# Shaping a minibinder against an efflux adaptor

The target is the periplasmic adaptor subunit of a Corynebacterium RND efflux transporter: MKKQGRGAKALTVFKYTLALLATVALLKIAFFPANDEDYAQATGDFSQPTTELSPQRINNTQKLSATIVPDEPTVIRANASGEITDAYVNSGGNAVEGQNLLQVKKTSVSETASTSGGADSDEENAAAAAPETTVTWGNITAKASGTVQWDIVIGQTVEIGQEIGTISPNSFHAVAPIKPSQLYTLGDSINNGRLAITDGPAPFLCDSVKTVTGSSAGSQNTGAGDGAGMGAAAAGNSSGGPQLRCDIPADQTVYEGVPATLILGSGTTSEVPALPVTAVEGRFREGVVYAPAKDGGKPTKIKVELGANDGTFIEIKRGLKEGQQVLEYVPSYKDESAGDGTGDGSDTGFDESGDDAGSEK

The starting binder has 84 residues: SFVRRAERALRRLRRRHHRKVARLLRRGMSPKESDTVSDAFEFLKDLEPYIKMLKRTKDKKKRRGLKRLIRRTVRKIRRGLRKL

Predicted structure:
């Protein structure tokens, strides 16, 4: 009599094995879609419209963030020595360049005239025995215009070169940090600087625009603190990073600390091959554009050399062929924001409750 | 609406950027901080044109691309300012 249980056990083991394989297959499907999610999101961005190079005349304008600061005080140094006898201007008063600030009196003893030494004379040269006193009057003058400040007292003695006080000008300038790569590209545009004050008067020309060295420079590279800035001062580059200074005309009313924009124009180009700025990633000489894939897949990065930029179009100097199609908008990948919805009004993707500046000291 | 939110974010980020720059200028700005400030300002300069383009654009596909680009730009500015 054969055992009938082998066929039933074999069928049961087969059912159990098949169920296990099906369960493993389902688990495998459930756990591996993660890679497809990345591709699906990336692929979604790549279906954007395309564009190509077009000839554009570009008004190349550089804009830099600027801050209004008061001009530096000038040190008053004595240009005469002696006792202070009068003050033409009181501390806290205004002075004009070249104006007398203080009167000084110097009392000196003159050497007496020599006598003829070849005489046999019985005569004592009595005139030679008496010292003579000479009084010399001088003035300490202002080297700059502004508000004077000192702690001097009538009757005080001063020496030539002695620091007496300061003159604080009633003038301002704007300071704008700039990247070295931008500074290299400015050329003559620095001569046409204009300052636009946020919520202020219409944009106005700077009296001058200069590169600020590490000698203003109380910067001294506060993070570094080593005397590395000597050569940089001559080159207009500081060890604390380069800055531009816009001297503000005296007829402009400005306030310390108000936000401003320094505007540097280099003029309008001839017609140059350009793309919309939305298509280009990067802004300083080098950028990337994205060519669509033939099958609608992942776009190809193309490195390009950038030129003039007017905020709408950017010049492409090198890296694209005429007629090359590129994505009109730089695609989103890896750092894509959540909520790539088509809806309106419900998106909170850039509402930032943490944008308060009070905590970022 | 999206446009109003974007304009509000632009104003807030401009003020935040300005305050950071002013503080750093008073105490002395390192080369790395100068680069970060300048990069953040470049992104700030891009936002206003992008918002203007969004106002003019009716094509739903182009509007979606612009909205995504604006969100990305705002995020890059915030990241830059947090480094300061």
């Amino acid at each position: 009599m054969k055992k009938q249980g082998r066929g039933a056990k074999a069928l049961t083991v087969f059912k159990y094995t098949l169920a296990l394989l099906a369960t493993v297959a389902l688990l495998k499907i459930a756990f591996f879609p993660a890679n497809d999610e990345d591709y699906a999101q990336a692929t979604g961005d790549f279906s954007q419209p395309t564009t190509e190079l077009s000839p554009q005349r570009i008004n190349n304008t550089q804009k830099l963030s600027a801050t209004i600061v008061p001009d530096e005080p000038t040190v008053i140094r004595a240009n005469a020595s002696g006792e202070i006898t009068d003050a033409y201007v009181n501390s806290g008063g205004n002075a004009v360049e070249g104006q007398n600030l203080l009167q000084v009196k110097k009392t000196s003893v003159s050497e007496t005239a020599s006598t003829s030494g070849g005489a046999d004379s019985d005569e004592e040269n009595a005139a030679a025995a008496a010292p003579e006193t000479t009084v010399t009057w001088g003035n300490i003058t202002a080297k700059a215009s502004g508000t004077v400040q000192w702690d001097i007292v009538i009757g005080q003695t001063v020496e030539i070169g002695q620091e007496i006080g300061t003159i604080s000008p009633n003038s301002f300038h704007a300071v704008a940090p700039i990247k070295p790569s931008q500074l290299y590209t400015l050329g003559d545009s620095i001569n046409n600087g204009r300052l636009a004050i946020t919520d202020g008067p219409a944009p106005f020309l700077c009296d001058s625009v200069k590169t600020v060295t590490g000698s203003s420079a109380g910067s001294q590279n506060t993070g570094a603190g080593d005397g590395a800035g000597m050569g940089a001062a001559a080159a207009g580059n500081s060890s604390g990073g380069p800055q531009l200074r816009c001297d503000i005309p005296a007829d402009q009313t400005v306030y310390e600390g108000v936000p401003a924009t320094l505007i540097l124009g280099s003029g309008t180009t001839s017609e140059v091959p350009a793309l919309p700025v939305t298509a280009v990633e990067g802004r300083f000489r080098e950028g990337v554009v994205y060519a669509p894939a033939k099958d609608g897949g992942k776009p190809t990065k193309i490195k390009v050399e950038l030129g003039a930029n007017d905020g709408t179009f950017i010049e492409i100097k090198r890296g694209l062929k005429e007629g090359q199609q590129v994505l009109e908008y730089v695609p989103s990948y890896k750092d894509e924001s959540a909520g790539d919805g088509t809806g309106d009004g419900s998106d909170t993707g850039f509402d930032e409750s943490g944008d308060d500046a009070g905590s970022e000291k | 609406s999206f446009v109003r939110r974007a304009e509000r974010a632009l104003r807030r980020l401009r003020r935040r950027h300005h305050r950071k720059v002013a503080r750093l200028l008073r105490r002395g700005m390192s080369p790395k901080e100068s680069d970060t400030v300048s990069d953040a300002f470049e992104f700030l300069k891009d936002l206003e044109p992008y918002i203007k383009m969004l106002k003019r654009t009716k094509d739903k596909k182009k509007r979606r691309g612009l909205k995504r680009l604006i969100r990305r730009t705002v995020r890059k500015i915030r990241r830059g300012l947090r480094k300061l």

All structures and binding outcomes here are computed, and none has been measured.

Binder helices 1 and 2 lie against target strands carrying Lys63 to Thr67, Val175 and Pro177. Helices 2 and 3 meet the target's Thr278 and form salt bridges with its Lys179, Glu281 and Arg283. Helix 3 also reaches target Tyr329 and, with helix 1, flanks Phe350 in the target's acidic tail. Each round mutates the parent, the best design so far.

## The target's loops and Lys63 strand

Round 1. Binder Arg71 rests on target Phe350, while binder Arg79 has no steady partner. Does the R71H, R79H variant bind better or worse than the parent?

Result: Neither; predicted binding is about the same, and the parent stays. The pose shifts and neither histidine holds a contact, suggesting that Arg71's packing is dispensable.

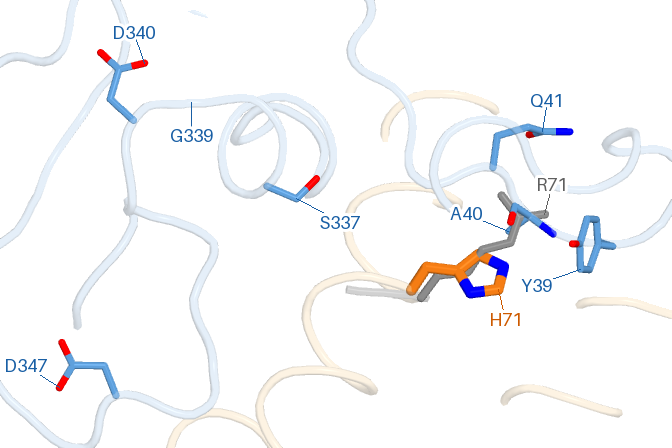
R71H near target Tyr39, Gln41 and Asp347, with the old side chain gray, the new one orange and target residues blue. These views use one predicted model apiece and draw its polar contacts as dashes; the text follows the consensus of the predictions, so the two can differ.

Round 2. Binder Gly65, in helix 3, only grazes target Tyr329. What happens to binding with G65H?

Result: Binding is predicted to improve, and G65H is carried forward. His65 lies against target Gln48, Pro49 and Tyr329, while binder Ala9 gains contact with target Phe350. The ring probably fills space that glycine leaves empty, bridging two target loops.

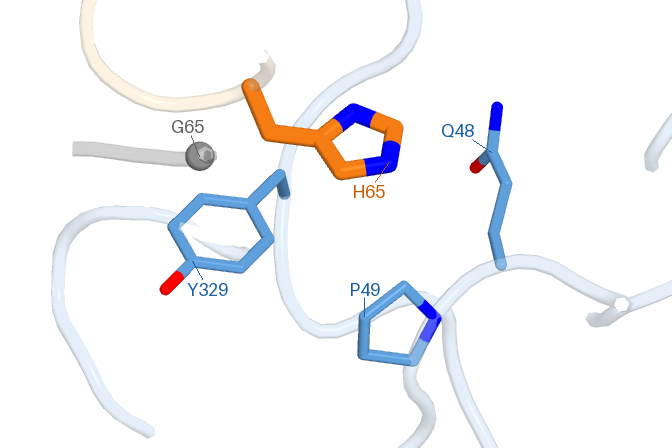
G65H with target Gln48, Pro49 and Tyr329.

Round 3. Binder Phe41, in helix 2, covers target Lys63, Leu64 and Ser65. Does F41H do anything to binding?

Result: Yes, it greatly weakens predicted binding and is discarded. His41 still meets Leu64 and Ser65, and hydrogen-bonds to the Lys63 backbone. However, the pose shifts: binder Lys45 loses its own bond to that backbone, and binder Lys61 and Lys62 release target Pro49 and Glu328. A smaller, polar ring probably seats the helix less well on this strand.

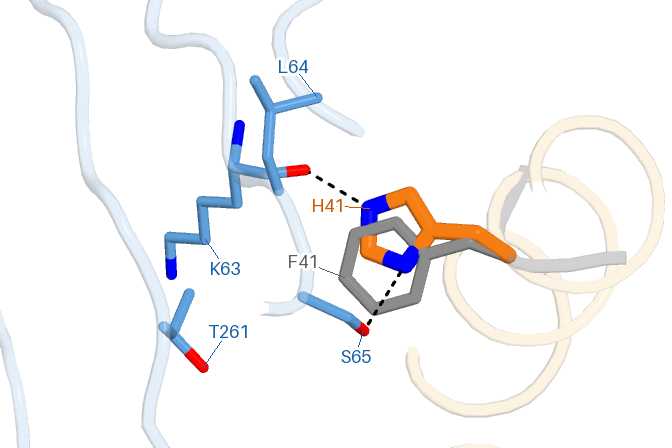
F41H with target Lys63, Leu64 and Ser65.

Round 4. Binder Arg78, in helix 3, leans on target Phe350 and hydrogen-bonds to the backbone there and at Gly349. Is R78E better or worse than the parent?

Result: Neither, by prediction, so the parent stands. Glu78 has no lasting contact and the pose shifts. Even beside the acidic tail, this positive charge appears unnecessary.

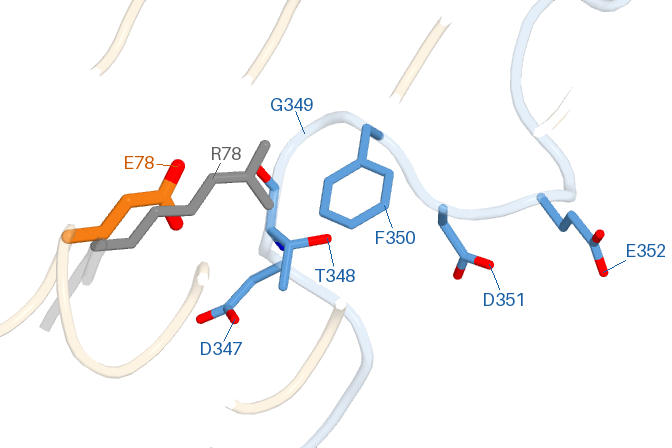
R78E with target residues Asp347 to Glu352.

## The Thr67 face and outlying contacts

Round 5. Binder Val21, in helix 1, touches target Pro177. Binder Tyr50, in helix 2, sits on target Thr278 and hydrogen-bonds to target Arg283. What happens with V21M and Y50F together?

Result: Modelled binding improves, and both mutations join the parent. Met21 keeps Pro177 and adds target Ser65 and Ala66. Phe50 gives up the hydrogen bond and covers target Val277 and Thr278. Binder His18 gains a hydrogen bond to target Thr67, while binder Lys61 leaves target Pro49. Broader packing plausibly explains the gain, but neither mutation can be credited alone.

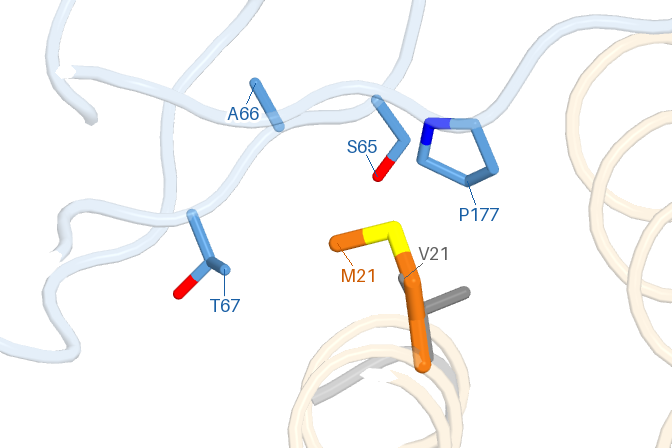
V21M with target Ser65, Ala66, Thr67 and Pro177.

Round 6. Binder His18, in helix 1, contacts target Thr67 and Pro259 and hydrogen-bonds to the former. Does H18D affect binding at all?

Result: Not really; it is computed to be neutral and is not kept. Asp18 retains only Pro259, and binder Leu25, Asp46 and Arg78 lose some packing. A new hydrogen bond from binder Arg14 to target Thr261 may compensate.

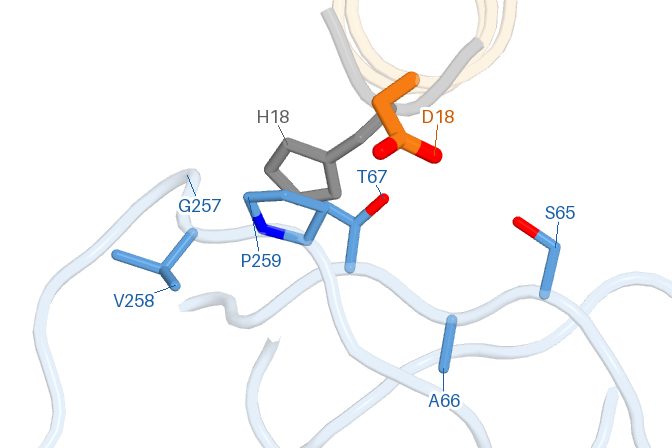
H18D with target Thr67, Gly257 and Pro259.

Round 7. Binder Arg75, in helix 3, just brushes target Asp347. Would R75L bind better or worse?

Result: It is expected to bind about the same, leaving the parent in place. Leu75 finds no steady partner, and binder Asp46 stops packing against target Arg283. Position 75 seems too peripheral to matter much.

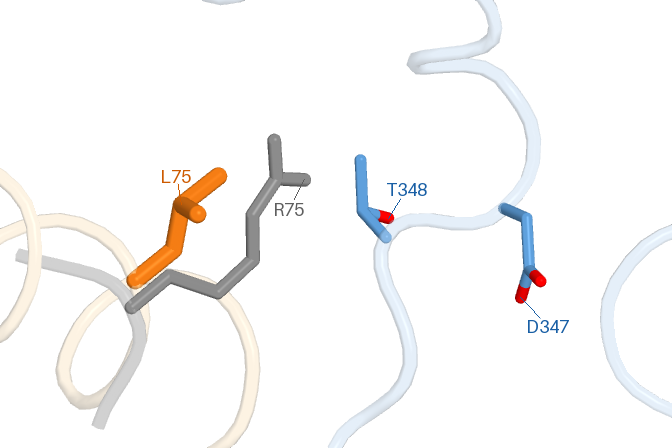
R75L with target Asp347 and Thr348.

Round 8. Binder Pro31, early in helix 2, rests against target Ser239 and Gly240. What happens when the binder carries P31A?

Result: Predicted binding stays level, and proline remains. Ala31 only skims target Ser239 to Gly241, and binder Asp46 again loses its packing on target Arg283. These contacts probably contribute little.

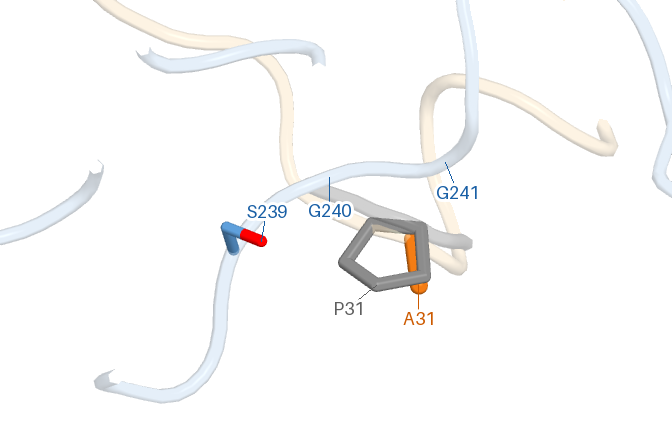
P31A with target Ser239, Gly240 and Gly241.

Round 9. Binder Leu25, in helix 1, meets target Val175, and binder Val74, in helix 3, meets target Phe350. Do L25V and V74I change binding?

Result: Not really; the pair is modelled as neutral and set aside. Both positions keep their partners, and Val25 adds target Thr67. Binder His18 and Arg68 lose packing on target Thr67 and Ser332, respectively. These conservative swaps likely preserve similar hydrophobic cover.

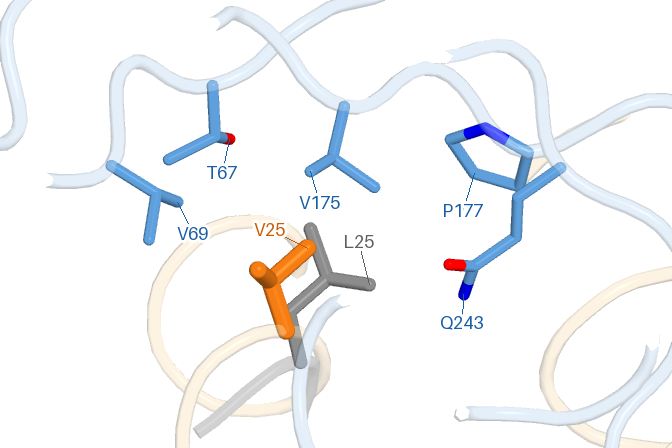
L25V with target Thr67, Val175 and Pro177.

Round 10. In helix 1, binder Arg5 touches target Phe350 and forms a salt bridge with Asp351, while binder Met21 spans target Ser65, Ala66 and Pro177. Is the R5N, M21Q variant better or worse?

Result: Predicted binding is about the same, so neither mutation is kept. Asn5 contacts target Phe350 and Glu352. Gln21 lies against target Ser65 and Pro177 and hydrogen-bonds to Ser65 and Thr67. Binder Lys61 gains a bond to target Ser47, while binder His18 and Arg68 leave target Thr67 and Ser332. Glutamine has roughly methionine's reach, and the new polar contacts may offset the losses.

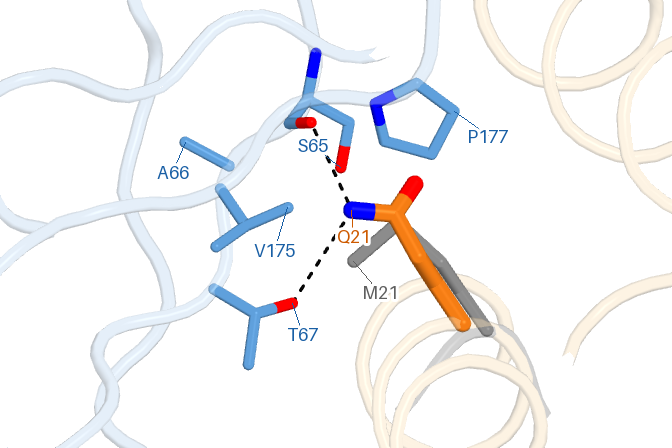
M21Q with target Ser65, Thr67 and Pro177.

## The Thr278 patch and the target's acidic residues

Round 11. Binder Met53, in helix 2, sits on target Thr278. What happens to binding with M53F?

Result: Computed binding holds level, and the parent stays. Phe53 adds target Val277 and Thr312, the pose shifts, and binder Lys61 regains target Pro49. The contacts do not explain why this extra packing brings no gain.

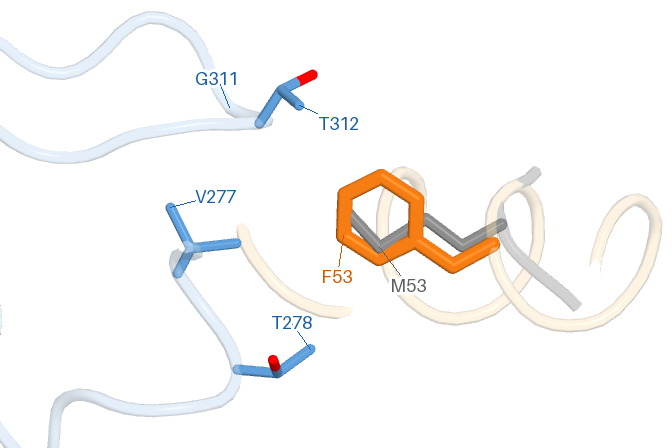
M53F with target Val277, Thr278 and Thr312.

Round 12. Binder Arg72, in helix 3, forms a salt bridge with target Glu281. Does R72P do anything to binding?

Result: Not really, in the prediction, and it is not adopted. The bridge disappears, the pose shifts, binder Arg68 leaves target Ser332, and binder Arg78 loses its bridge to target Glu352. Proline usually strains a helix, and the contacts leave this tolerance unexplained.

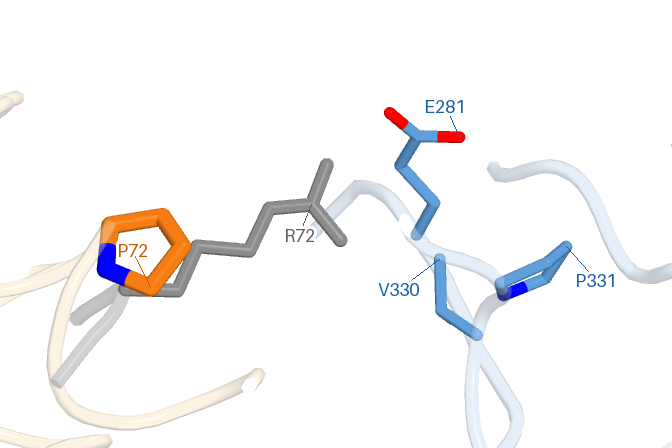
R72P with target Glu281, Val330 and Pro331.

Round 13. Binder Arg64, in helix 3, makes glancing contact with target Asp36. Does the R64K variant bind better or worse?

Result: Neither; it is expected to match the parent, which is retained. Lys64 has no steady contact, and binder Asp46 loses packing on target Arg283. Keeping the charge at a marginal position probably changes little.

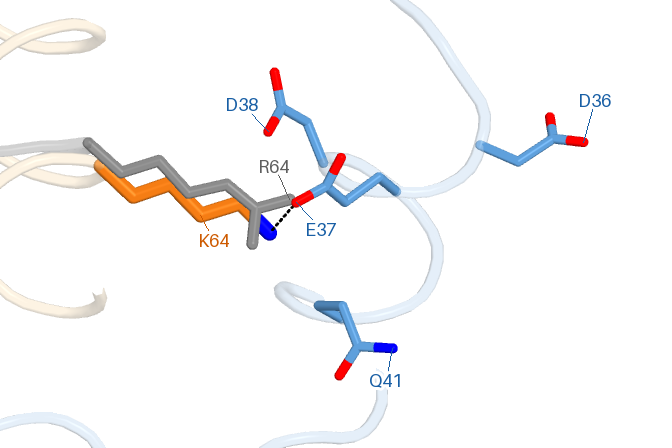
R64K with target Asp36, Glu37 and Asp38.

Round 14. In helix 1, binder Arg12 rests on target Asp356, and binder Arg16 grazes target Asp355. What happens with R12H and R16Y?

Result: Binding is predicted to stay level, and both are dropped. His12 meets target Phe350, and Tyr16 brushes target Ser353. The pose shifts, and binder Arg78 loses its backbone bond to Phe350 and its bridge to target Glu352. The tail may be flexible enough to accept several arrangements.

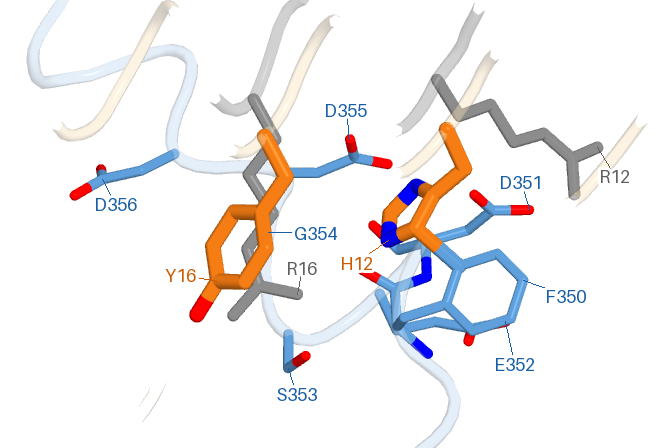
R12H and R16Y with target residues Phe350 to Asp356.

Round 15. Binder Lys76, in helix 3, forms a salt bridge with target Glu281. Does K76E affect binding at all?

Result: Not really; the modelled effect is neutral, and the parent stands. Glu76 loses the bridge, while binder Lys61 picks up target Pro49. Binder Arg72 still pairs with Glu281, which may make Lys76 redundant.

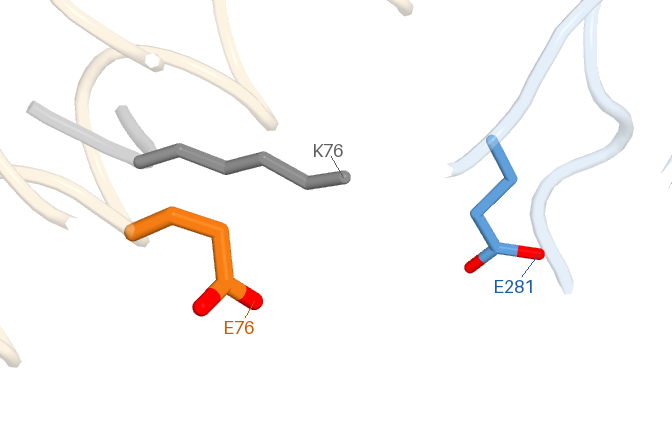
K76E with target Glu281.

## The whole interface

The best design carries V21M, Y50F and G65H, and is predicted to bind far better than the start, with a confidently modelled interface: SFVRRAERALRRLRRRHHRKMARLLRRGMSPKESDTVSDAFEFLKDLEPFIKMLKRTKDKKKRRHLKRLIRRTVRKIRRGLRKL

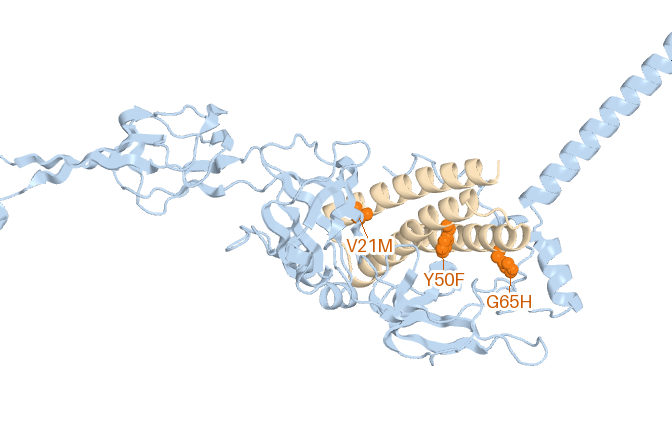
The final complex, with the target pale blue, the binder pale orange and the side chains changed by V21M, Y50F and G65H as orange spheres.

The predictions favor well-placed packing. Binder position 41 prefers phenylalanine against target Lys63 to Ser65, and position 65 prefers histidine to glycine between target Gln48 and Tyr329. Methionine at 21, reaching target Ser65 and Pro177, and phenylalanine at 50, over target Val277 and Thr278, are favored as a pair. Glutamine at 21 is tolerated alongside R5N, so reach may matter more there than hydrophobicity.

The charged contacts that were mutated, around target Glu281 and the acidic tail, appear replaceable, while the salt bridges from binder Asp39 and Asp46 remain untested. The predictions argue against trading Phe41's nonpolar ring for histidine's hydrogen bond, and against assuming that every added contact strengthens binding.